# Mutating a nanobody against a DUF4871 protein

The starting design is a 122-residue nanobody set against the strands and neighboring loops of a DUF4871 domain-containing protein from Bacillaceae.

Target sequence: MKRWLAFLPVLLILLTSCNGDGQAVTKQVVQKENQAEVSNTFTSGSYKMIGEEERIGFIYSDASAFKVGEPNKYMWHLWGDEDELDGSLKVIGTHQETNEEIVVFESDELAGPHNGADAHIPSTMQLPSIGIWELDAYVGEEFFGTVVVEVM

Starting nanobody: QVQLVESGGGSAQPGGSLRLSCAVSGSLSGLGYVGWFRQAPGKQRELVARIYTSGGYTNYADSVKGRFTISRDNGWNTVYLQSNSLKPEDSAVYYCNVLKVRYDSGERYTYWGQGTQVTVSS

In silico complex, binder last:
């Protein structure tokens, strides 16, 4: 479902004011595209990262900002228990407006602690089109978290 | 398909508490997280709290840390938001939100409930 900047406000607050039924879930904004905002930044060790503090992120700065089709290096950092960090990292990107999906990065087994994180791994990543991309990370085939970025 | 029904909203005095519930039904295969967002009039919708199925990791907006607690039952059939020490700034429509993901295909699906109003007197 392609949208211009406008996400379909399918979850109408206005619709929710008709809450006599409690659930118009069949209007599940269904599958409606969430307009995820770009992830917050935080500091760990001496580095600024984008993602969710104390869960997942990568070193990110204006110098490494995503530009269409330009690969760059990004150091992923993960916080979690030993069991959930046992495995390889796979990152699948989804374009928020077009639903284009790509495998952005696949790694070997995660490396150990780094910059305050429990695990890390360097990556080379690029994204093929401008807009908001949701980067879903999987460790050992289990969903771990999401980092949302904007590509210019 | 997933269906989400929120309940537990209503009015509170400053310093009061409300417990929001989200009944989650339908297929729970691929459940990545369940969370709560809120939207006040004229504001953008914002994350309040989220609980991941992997690791039990929880994430909270700074504005609610220490006051709100997200939890769930064993089967992920109900997710709760215990909202304590309420402030007028917490007044908003609260939405339950689910992400489902599939590793093998990369598909992701986001579901939203209808919302429940929370009003804290000023």
């Amino acid at each position: 479902m392609k949208r211009w900047l406008a996400f379909l406000p399918v979850l109408l607050i206005l619709l929710t004011s008709c809450n006599g039924d409690g659930q118009a879930v069949t209007k599940q904004v269904v599958q409606k595209e969430n307009q995820a905002e770009v992830s917050n930044t935080f500091t760990s060790g001496s580095y600024k990262m984008i993602g969710e503090e104390e869960r997942i992120g990568f070193i990110y700065s204006d110098a490494s900002a995503f530009k269409v089709g330009e690969p760059n290096k990004y150091m992923w950092h993960l916080w979690g228990d030993e069991d959930e960090l046992d495995g390889s990292l796979k990152v699948i990107g989804t374009h928020q407006e077009t639903n284009e999906e790509i495998v952005v990065f696949e790694s070997d087994e995660l490396a150990g602690p780094h910059n305050g994180a429990d695990a890390h791994i360097p990556s080379t990543m690029q994204l093929p089109s401008i807009g908001i991309w949701e980067l879903d990370a999987y460790v050992g085939e289990e969903f771990f978290g999401t980092v949302v970025v904007e590509v210019m | 398909q997933v269906q989400l029904v929120e309940s537990g909203g209503g009015s509170a005095q400053p310093g009061g508490s409300l417990r929001l519930s989200c009944a989650v039904s339908g297929s729970l295969s691929g459940l990545g997280y369940v969370g709560w967002f809120r939207q006040a009039p004229g504001k953008q919708r914002e994350l309040v709290a989220r609980i991941y199925t992997s690791g039990g990791y929880t994430n909270y907006a700074d504005s609610v840390k220490g006051r709100f607690t997200i939890s769930r039952d064993n089967g992920w059939n109900t997710v709760y938001l215990q909202s304590n020490s309420l402030k007028p700034e917490d007044s908003a429509v609260y939405y339950c939100n689910v992400l489902k993901v599939r590793y093998d295909s990369g598909e992701r699906y986001t579901y939203w409930g209808q919302g429940t109003q929370v009003t804290v007197s000023s």

Numbering runs sequentially along each chain, without an antibody scheme. All structures and binding outcomes here are computed, and none has been measured.

The nanobody's Y33 (CDR1), Y52 (CDR2), L99 and V101 (both CDR3) gather around target F143. In CDR2, R50, Y52 and N59 make polar bonds to target E52. In CDR3, Y103 rests against target K90, Y138 and E141, while R108 forms salt bridges with target E134 and D136.

Each round mutates the working design, meaning the best so far. Mutations always refer to the nanobody.

## Round 1: S54R

The predicted effect of S54R is stronger binding. Serine at this CDR2 position only grazes the target. As the pose shifts, arginine hydrogen-bonds to the backbone of target E84, V139 and E142 and forms a salt bridge with E142. Its reach and positive charge seem well suited to this acidic patch. S54R joins the working design.

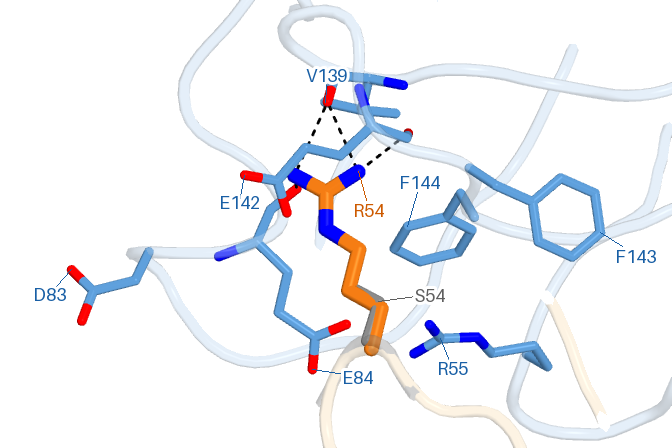
S54R near target E84, V139 and E142, with the old side chain gray, the new one orange and target residues blue. In every panel, a dashed line is a polar contact in that particular model; a bond that most other predictions lack is treated as absent in the text.

## Round 2: G55H, R102S, D104W

G55H, R102S and D104W leave the predicted hold on the target far looser, with no reliable pose. Beforehand, G55 in CDR2 brushes target E84, R102 in CDR3 brushes target Y138, and D104 has no lasting contact. Such light contacts don't explain the loss, and this round cannot separate the mutations. None is kept.

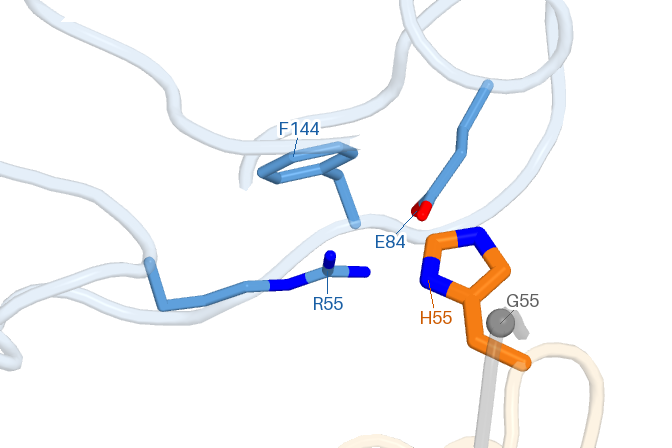
G55H laid onto the earlier pose, near target R55, E84 and F144.

## Round 3: G55H

On its own, G55H is predicted to make a far weaker binder, again without a dependable pose. It is therefore enough to account for round 2. Since the glycine hardly meets target E84, its value may lie in leaving room or in letting CDR2 turn tightly. G55 stays.

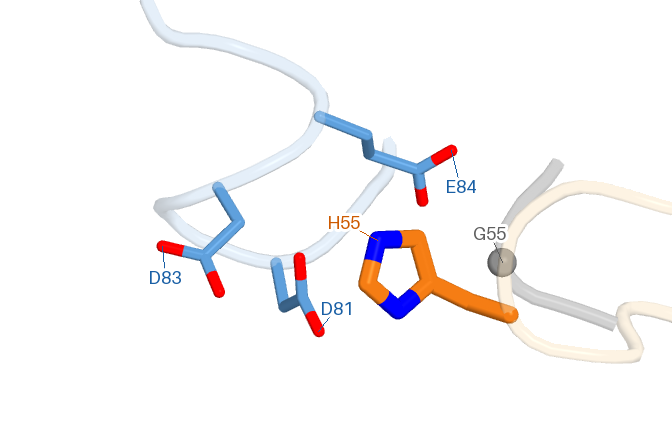
G55H near target D81, D83 and E84.

## Round 4: Y52R, R54S, Y103I

The computed effect of Y52R, R54S and Y103I is much weaker binding, and the pose becomes uncertain. They remove the tyrosine linking target E52 to F143 through G145, the arginine from round 1, and the CDR3 ring lying against target Y138. Any of these could matter, and all three mutations are dropped.

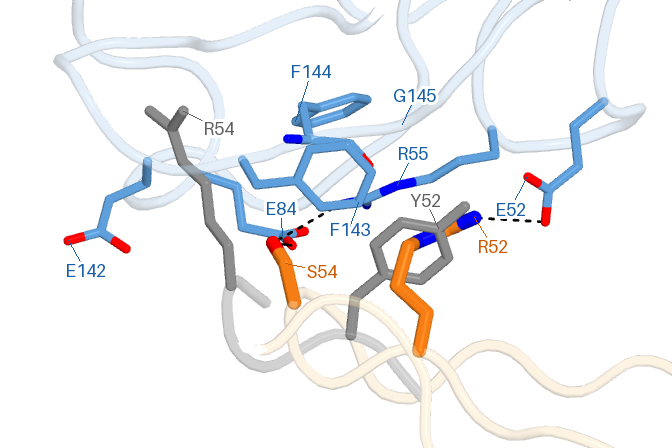
R54S and Y52R near target E52, E84, E142 and F143.

## Round 5: D104W

D104W leaves the modelled hold far looser, with no trustworthy placement. The aspartate has no consistent target contact, so lost contacts offer no explanation. A bulky tryptophan might distort CDR3, or the aspartate may help shape the loop. Round 2 thus contained two separately harmful mutations, and D104 stays.

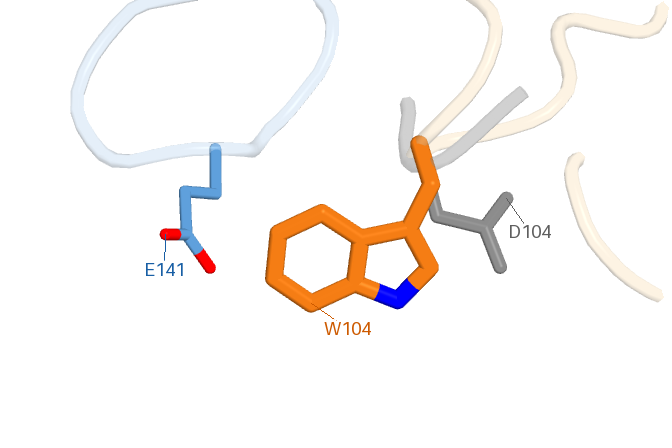
D104W laid onto the earlier pose, near target E141.

## Round 6: Y52R, G55Q, Y109P

The variant with Y52R, G55Q and Y109P is expected to be a far weaker binder, and its pose is unresolved. Arginine could in principle pair with target E52, but it lacks the tyrosine's ring for covering target F143. Glutamine adds bulk at position 55, and proline restricts the CDR3 backbone where Y109 makes no stable contact. The cause can't be singled out, and the working design stands.

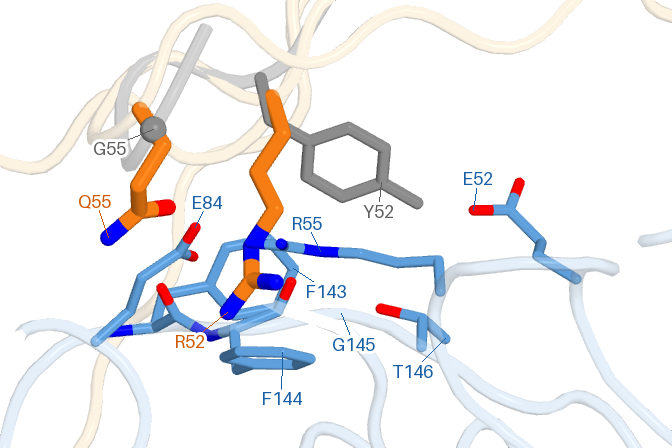
Y52R and G55Q laid onto the earlier pose, near target E52, R55, E84 and F143.

## Round 7: Y52K, L99I, T110S

The expected effect of Y52K, L99I and T110S is a large drop in binding, with no credible pose. Y52 and L99 both lie against target F143, whereas T110 in CDR3 only skims target Q31 and E33. Losing one ring and reshaping the leucine plausibly spoils the fit around F143, though neither is tested alone. The set is discarded.

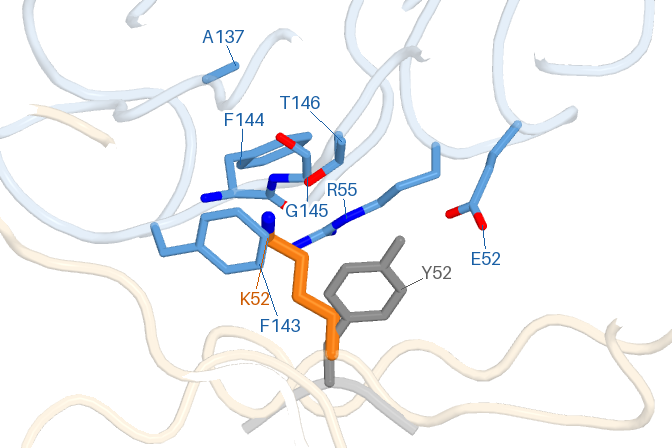
Y52K laid onto the earlier pose, near target E52, F143 and G145.

## Round 8: R54S, Y103L, T110D

R54S, Y103L and T110D leave the computed hold much looser and the placement in doubt. Serine gives up the arginine's bonds, leucine replaces the ring against target Y138, and aspartate puts a negative charge near target E33. The starting design also has S54, so that reversal may not be the whole story. Nothing carries forward.

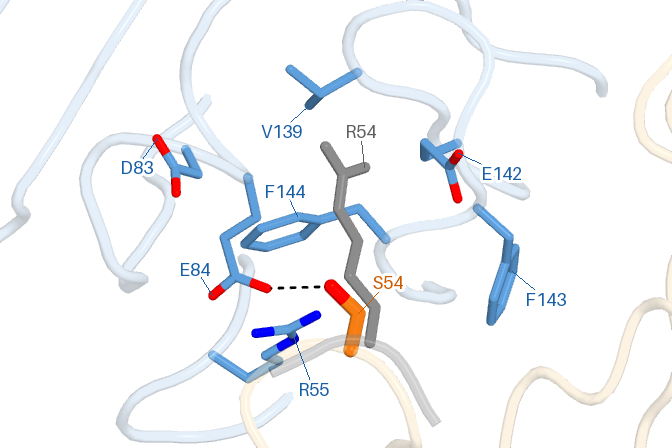
R54S near target E84, V139 and E142.

## Round 9: G32T, N59T, Y111H

With G32T, N59T and Y111H, the nanobody is predicted to be a far weaker binder with no settled pose. G32 in CDR1 sits at the edge of target F143, N59 hydrogen-bonds to target E52, and Y111 in CDR3 leans on target V30. Crowding at the first site or lost contacts at the others could be responsible. All three are dropped.

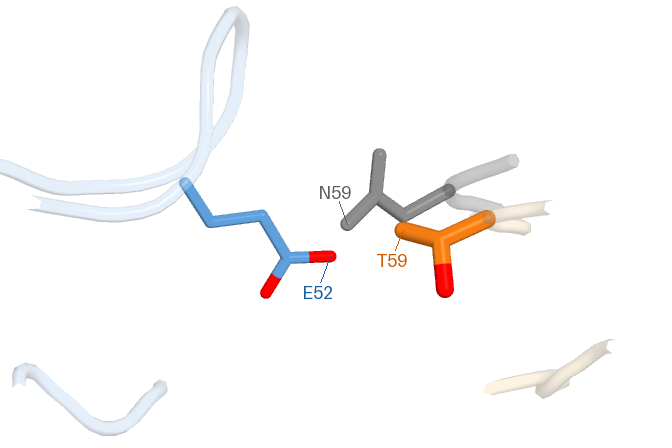
N59T beside target E52.

## Round 10: Y57Q, G106N, E107Y

Y57Q, G106N and E107Y are predicted to make binding neither stronger nor weaker. In CDR2, Q57 still touches target R55 but loses the tyrosine's contact with target E54 and its hydrogen bond to the E53 backbone. The pose shifts, and the nanobody's Y52 also reaches target R55. In CDR3, N106 settles against target E101, while Y107 finds no regular partner. Gains and losses may cancel, and the working design is unchanged.

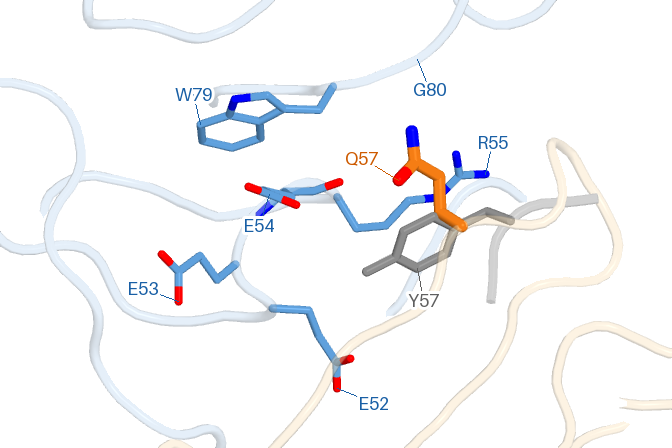
Y57Q near target E53, E54 and R55.

## Round 11: Y57K, V101L, R102S

Y57K, V101L and R102S leave the predicted hold tighter. K57 trades the tyrosine's hydrogen bond for a salt bridge with target D81 and lies along target R55 and E84. L101 keeps valine's contacts with target Y138 and F143 and extends to D136. S102, like the arginine, only grazes target Y138.

In the shifted pose, the nanobody's N59 bonds to the target E53 backbone and its Y52 meets target R55. Better charge pairing and fuller packing may both contribute. All three mutations are carried forward.

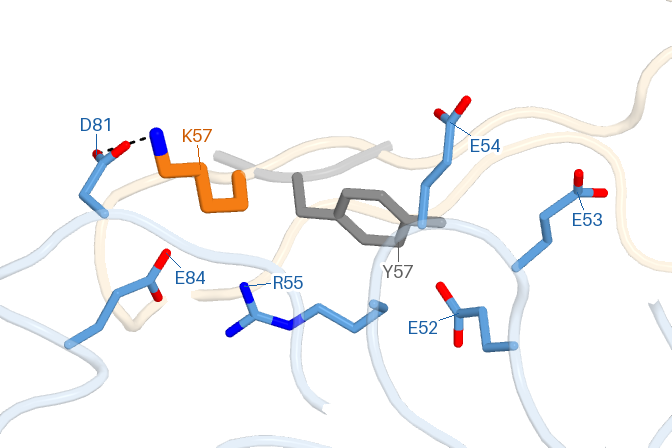
Y57K near target R55, D81 and E84.

## Round 12: G55H

As a variant of the new working design, G55H is predicted to be a far weaker binder, with no reliable pose. The glycine now has no persistent target contact, which points again to a need for space or backbone flexibility. G55 is retained.

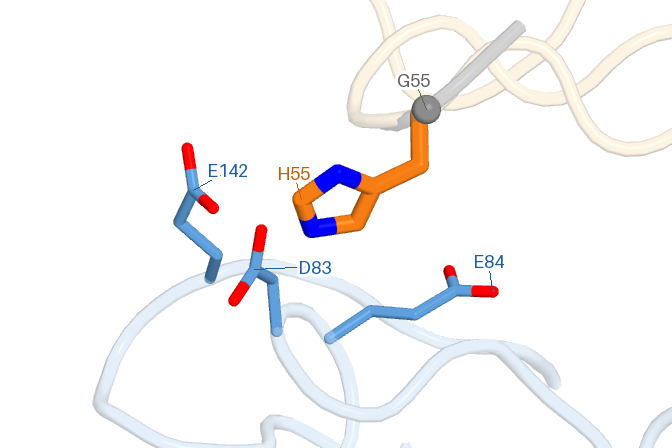
G55H laid onto the earlier pose, near target D83, E84 and E142.

## Round 13: Y52F, L101A, S105T

The modelled effect of Y52F, L101A and S105T is much weaker binding and an uncertain pose. Phenylalanine keeps the ring but lacks the hydroxyl that bonds to target E52. Alanine is probably too short to cover target D136, Y138 and F143, while S105 in CDR3 only brushes target E101. The first two are the likelier culprits, and none is kept.

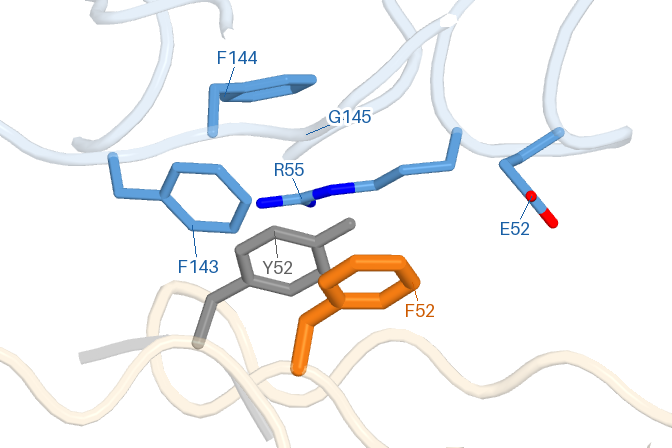
Y52F near target E52, R55 and F143.

## Round 14: Y33N, S102Y, G106Y

Y33N, S102Y and G106Y leave the modelled hold tighter. G106 only skirts target I92, T94 and E101, but Y106 hydrogen-bonds to target K90 and rests on K90, I92 and V103. Tyrosine suits such a mixed surface, with a ring for the nonpolar part and a hydroxyl for the lysine.

Meanwhile N33 keeps little of the old contact with target F143, Y102 has no steady partner, and the pose shifts, costing N59 its hydrogen bond to target E52. Y106 is the most plausible source of the gain, though it isn't isolated. All three join the working design.

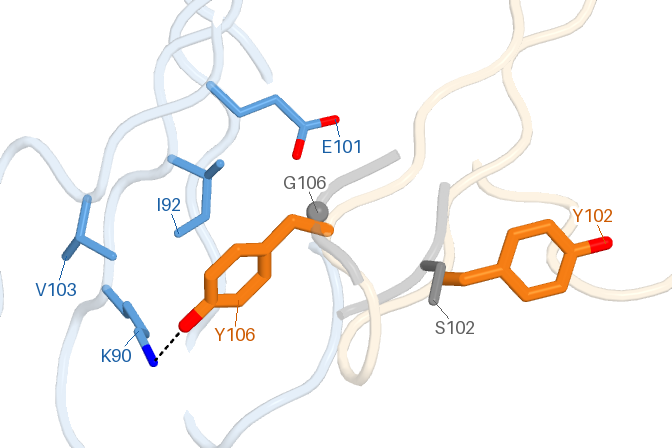
G106Y and S102Y, with target K90, I92, E101 and V103.

## Round 15: K57I

K57I is predicted to make a weaker binder. Lysine pairs with target D81 and lies against E84, whereas isoleucine, in a shifted pose, only brushes target R55 and E84. This suggests that the charge and reach are useful, even though uncharged residues served here in earlier designs. K57 stays.

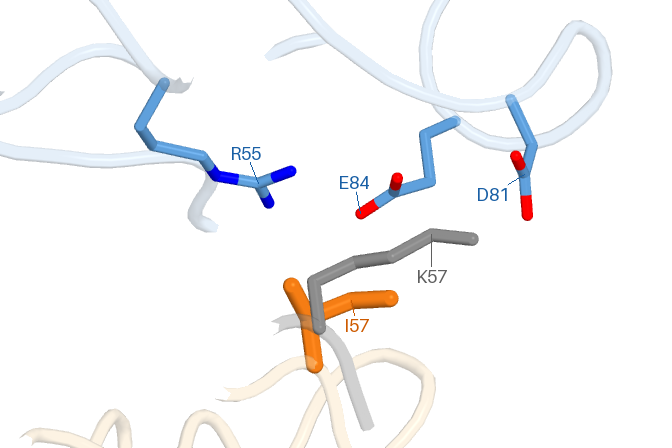
K57I near target R55, D81 and E84.

## Round 16: Y52F, L99Y, L101G

The predicted effect of Y52F, L99Y and L101G is far weaker binding, with no dependable placement. All three original side chains touch target F143. Position 52 loses its hydroxyl for target E52, position 99 grows bulkier, and position 101 loses its side chain. Their shares can't be separated, and the set is dropped.

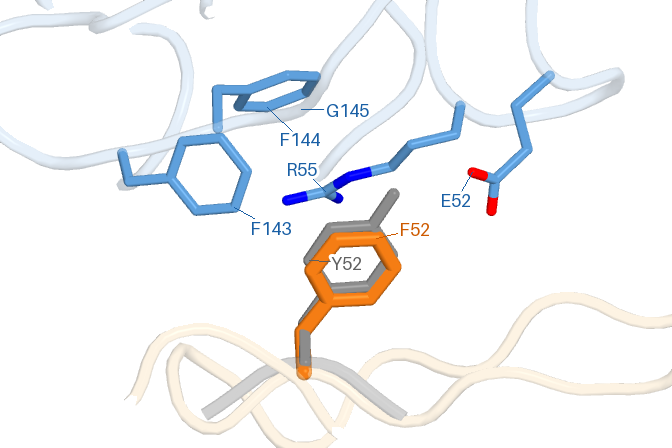
Y52F laid onto the earlier pose, near target E52, R55 and F143.

## Round 17: G32F

G32F leaves the expected hold far looser and the pose unresolved. Glycine only just reaches target F143, and a second ring there might seem attractive. It may instead crowd the site or strain CDR1, which would also fit G32T in round 9. G32 stays.

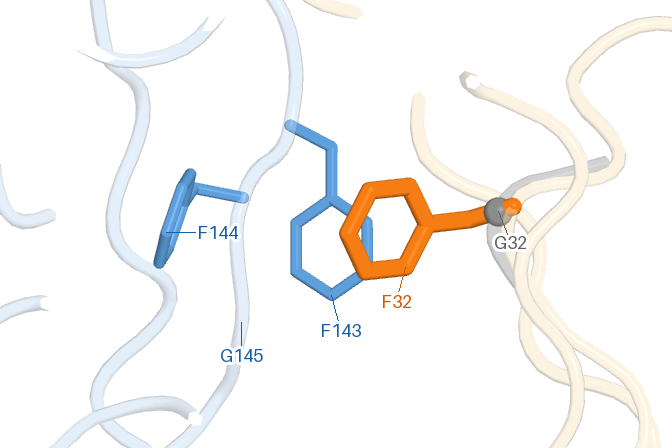
G32F laid onto the earlier pose, near target F143, F144 and G145.

## The final design and what the target wants

The best design comes from round 14 and differs from the start by Y33N, S54R, Y57K, V101L, R102Y and G106Y. It has a confidently modelled interface and is predicted to bind far more strongly than the start.

Final nanobody: QVQLVESGGGSAQPGGSLRLSCAVSGSLSGLGNVGWFRQAPGKQRELVARIYTRGGKTNYADSVKGRFTISRDNGWNTVYLQSNSLKPEDSAVYYCNVLKLYYDSYERYTYWGQGTQVTVSS

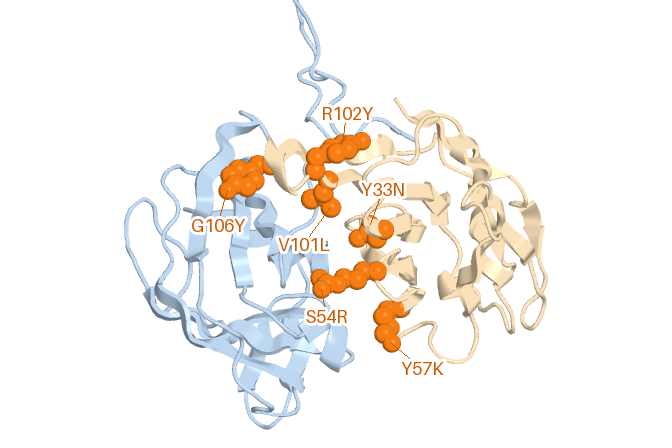
The final complex, with the target pale blue, the nanobody pale orange and side chains that differ from the start as orange spheres.

The predictions favor long, positive side chains facing the target's acidic residues. Nanobody R54, which reaches target E142 and nearby backbone, and K57, which pairs with D81, have support from single mutations. Nanobody R50 also pairs with target E52, R108 with E134 and D136, and framework R45 with E37, though these three were never varied. Nanobody D62 sits near the like-charged target E53, a possible liability that remains untested.

Around target F143, the predictions favor leucines at nanobody positions 99 and 101 and tyrosine at 52, whose hydroxyl also serves target E52. They favor tyrosine at 103 against target Y138 and at 106 over target K90, I92 and V103. These preferences rest on combined mutations and are less certain.

The predictions argue against replacing nanobody Y52 or Y103, shrinking L101, enlarging G32 or G55, or putting tryptophan at 104. Those last three positions make little or no target contact, yet a single bulky substitution at any of them sharply weakens predicted binding.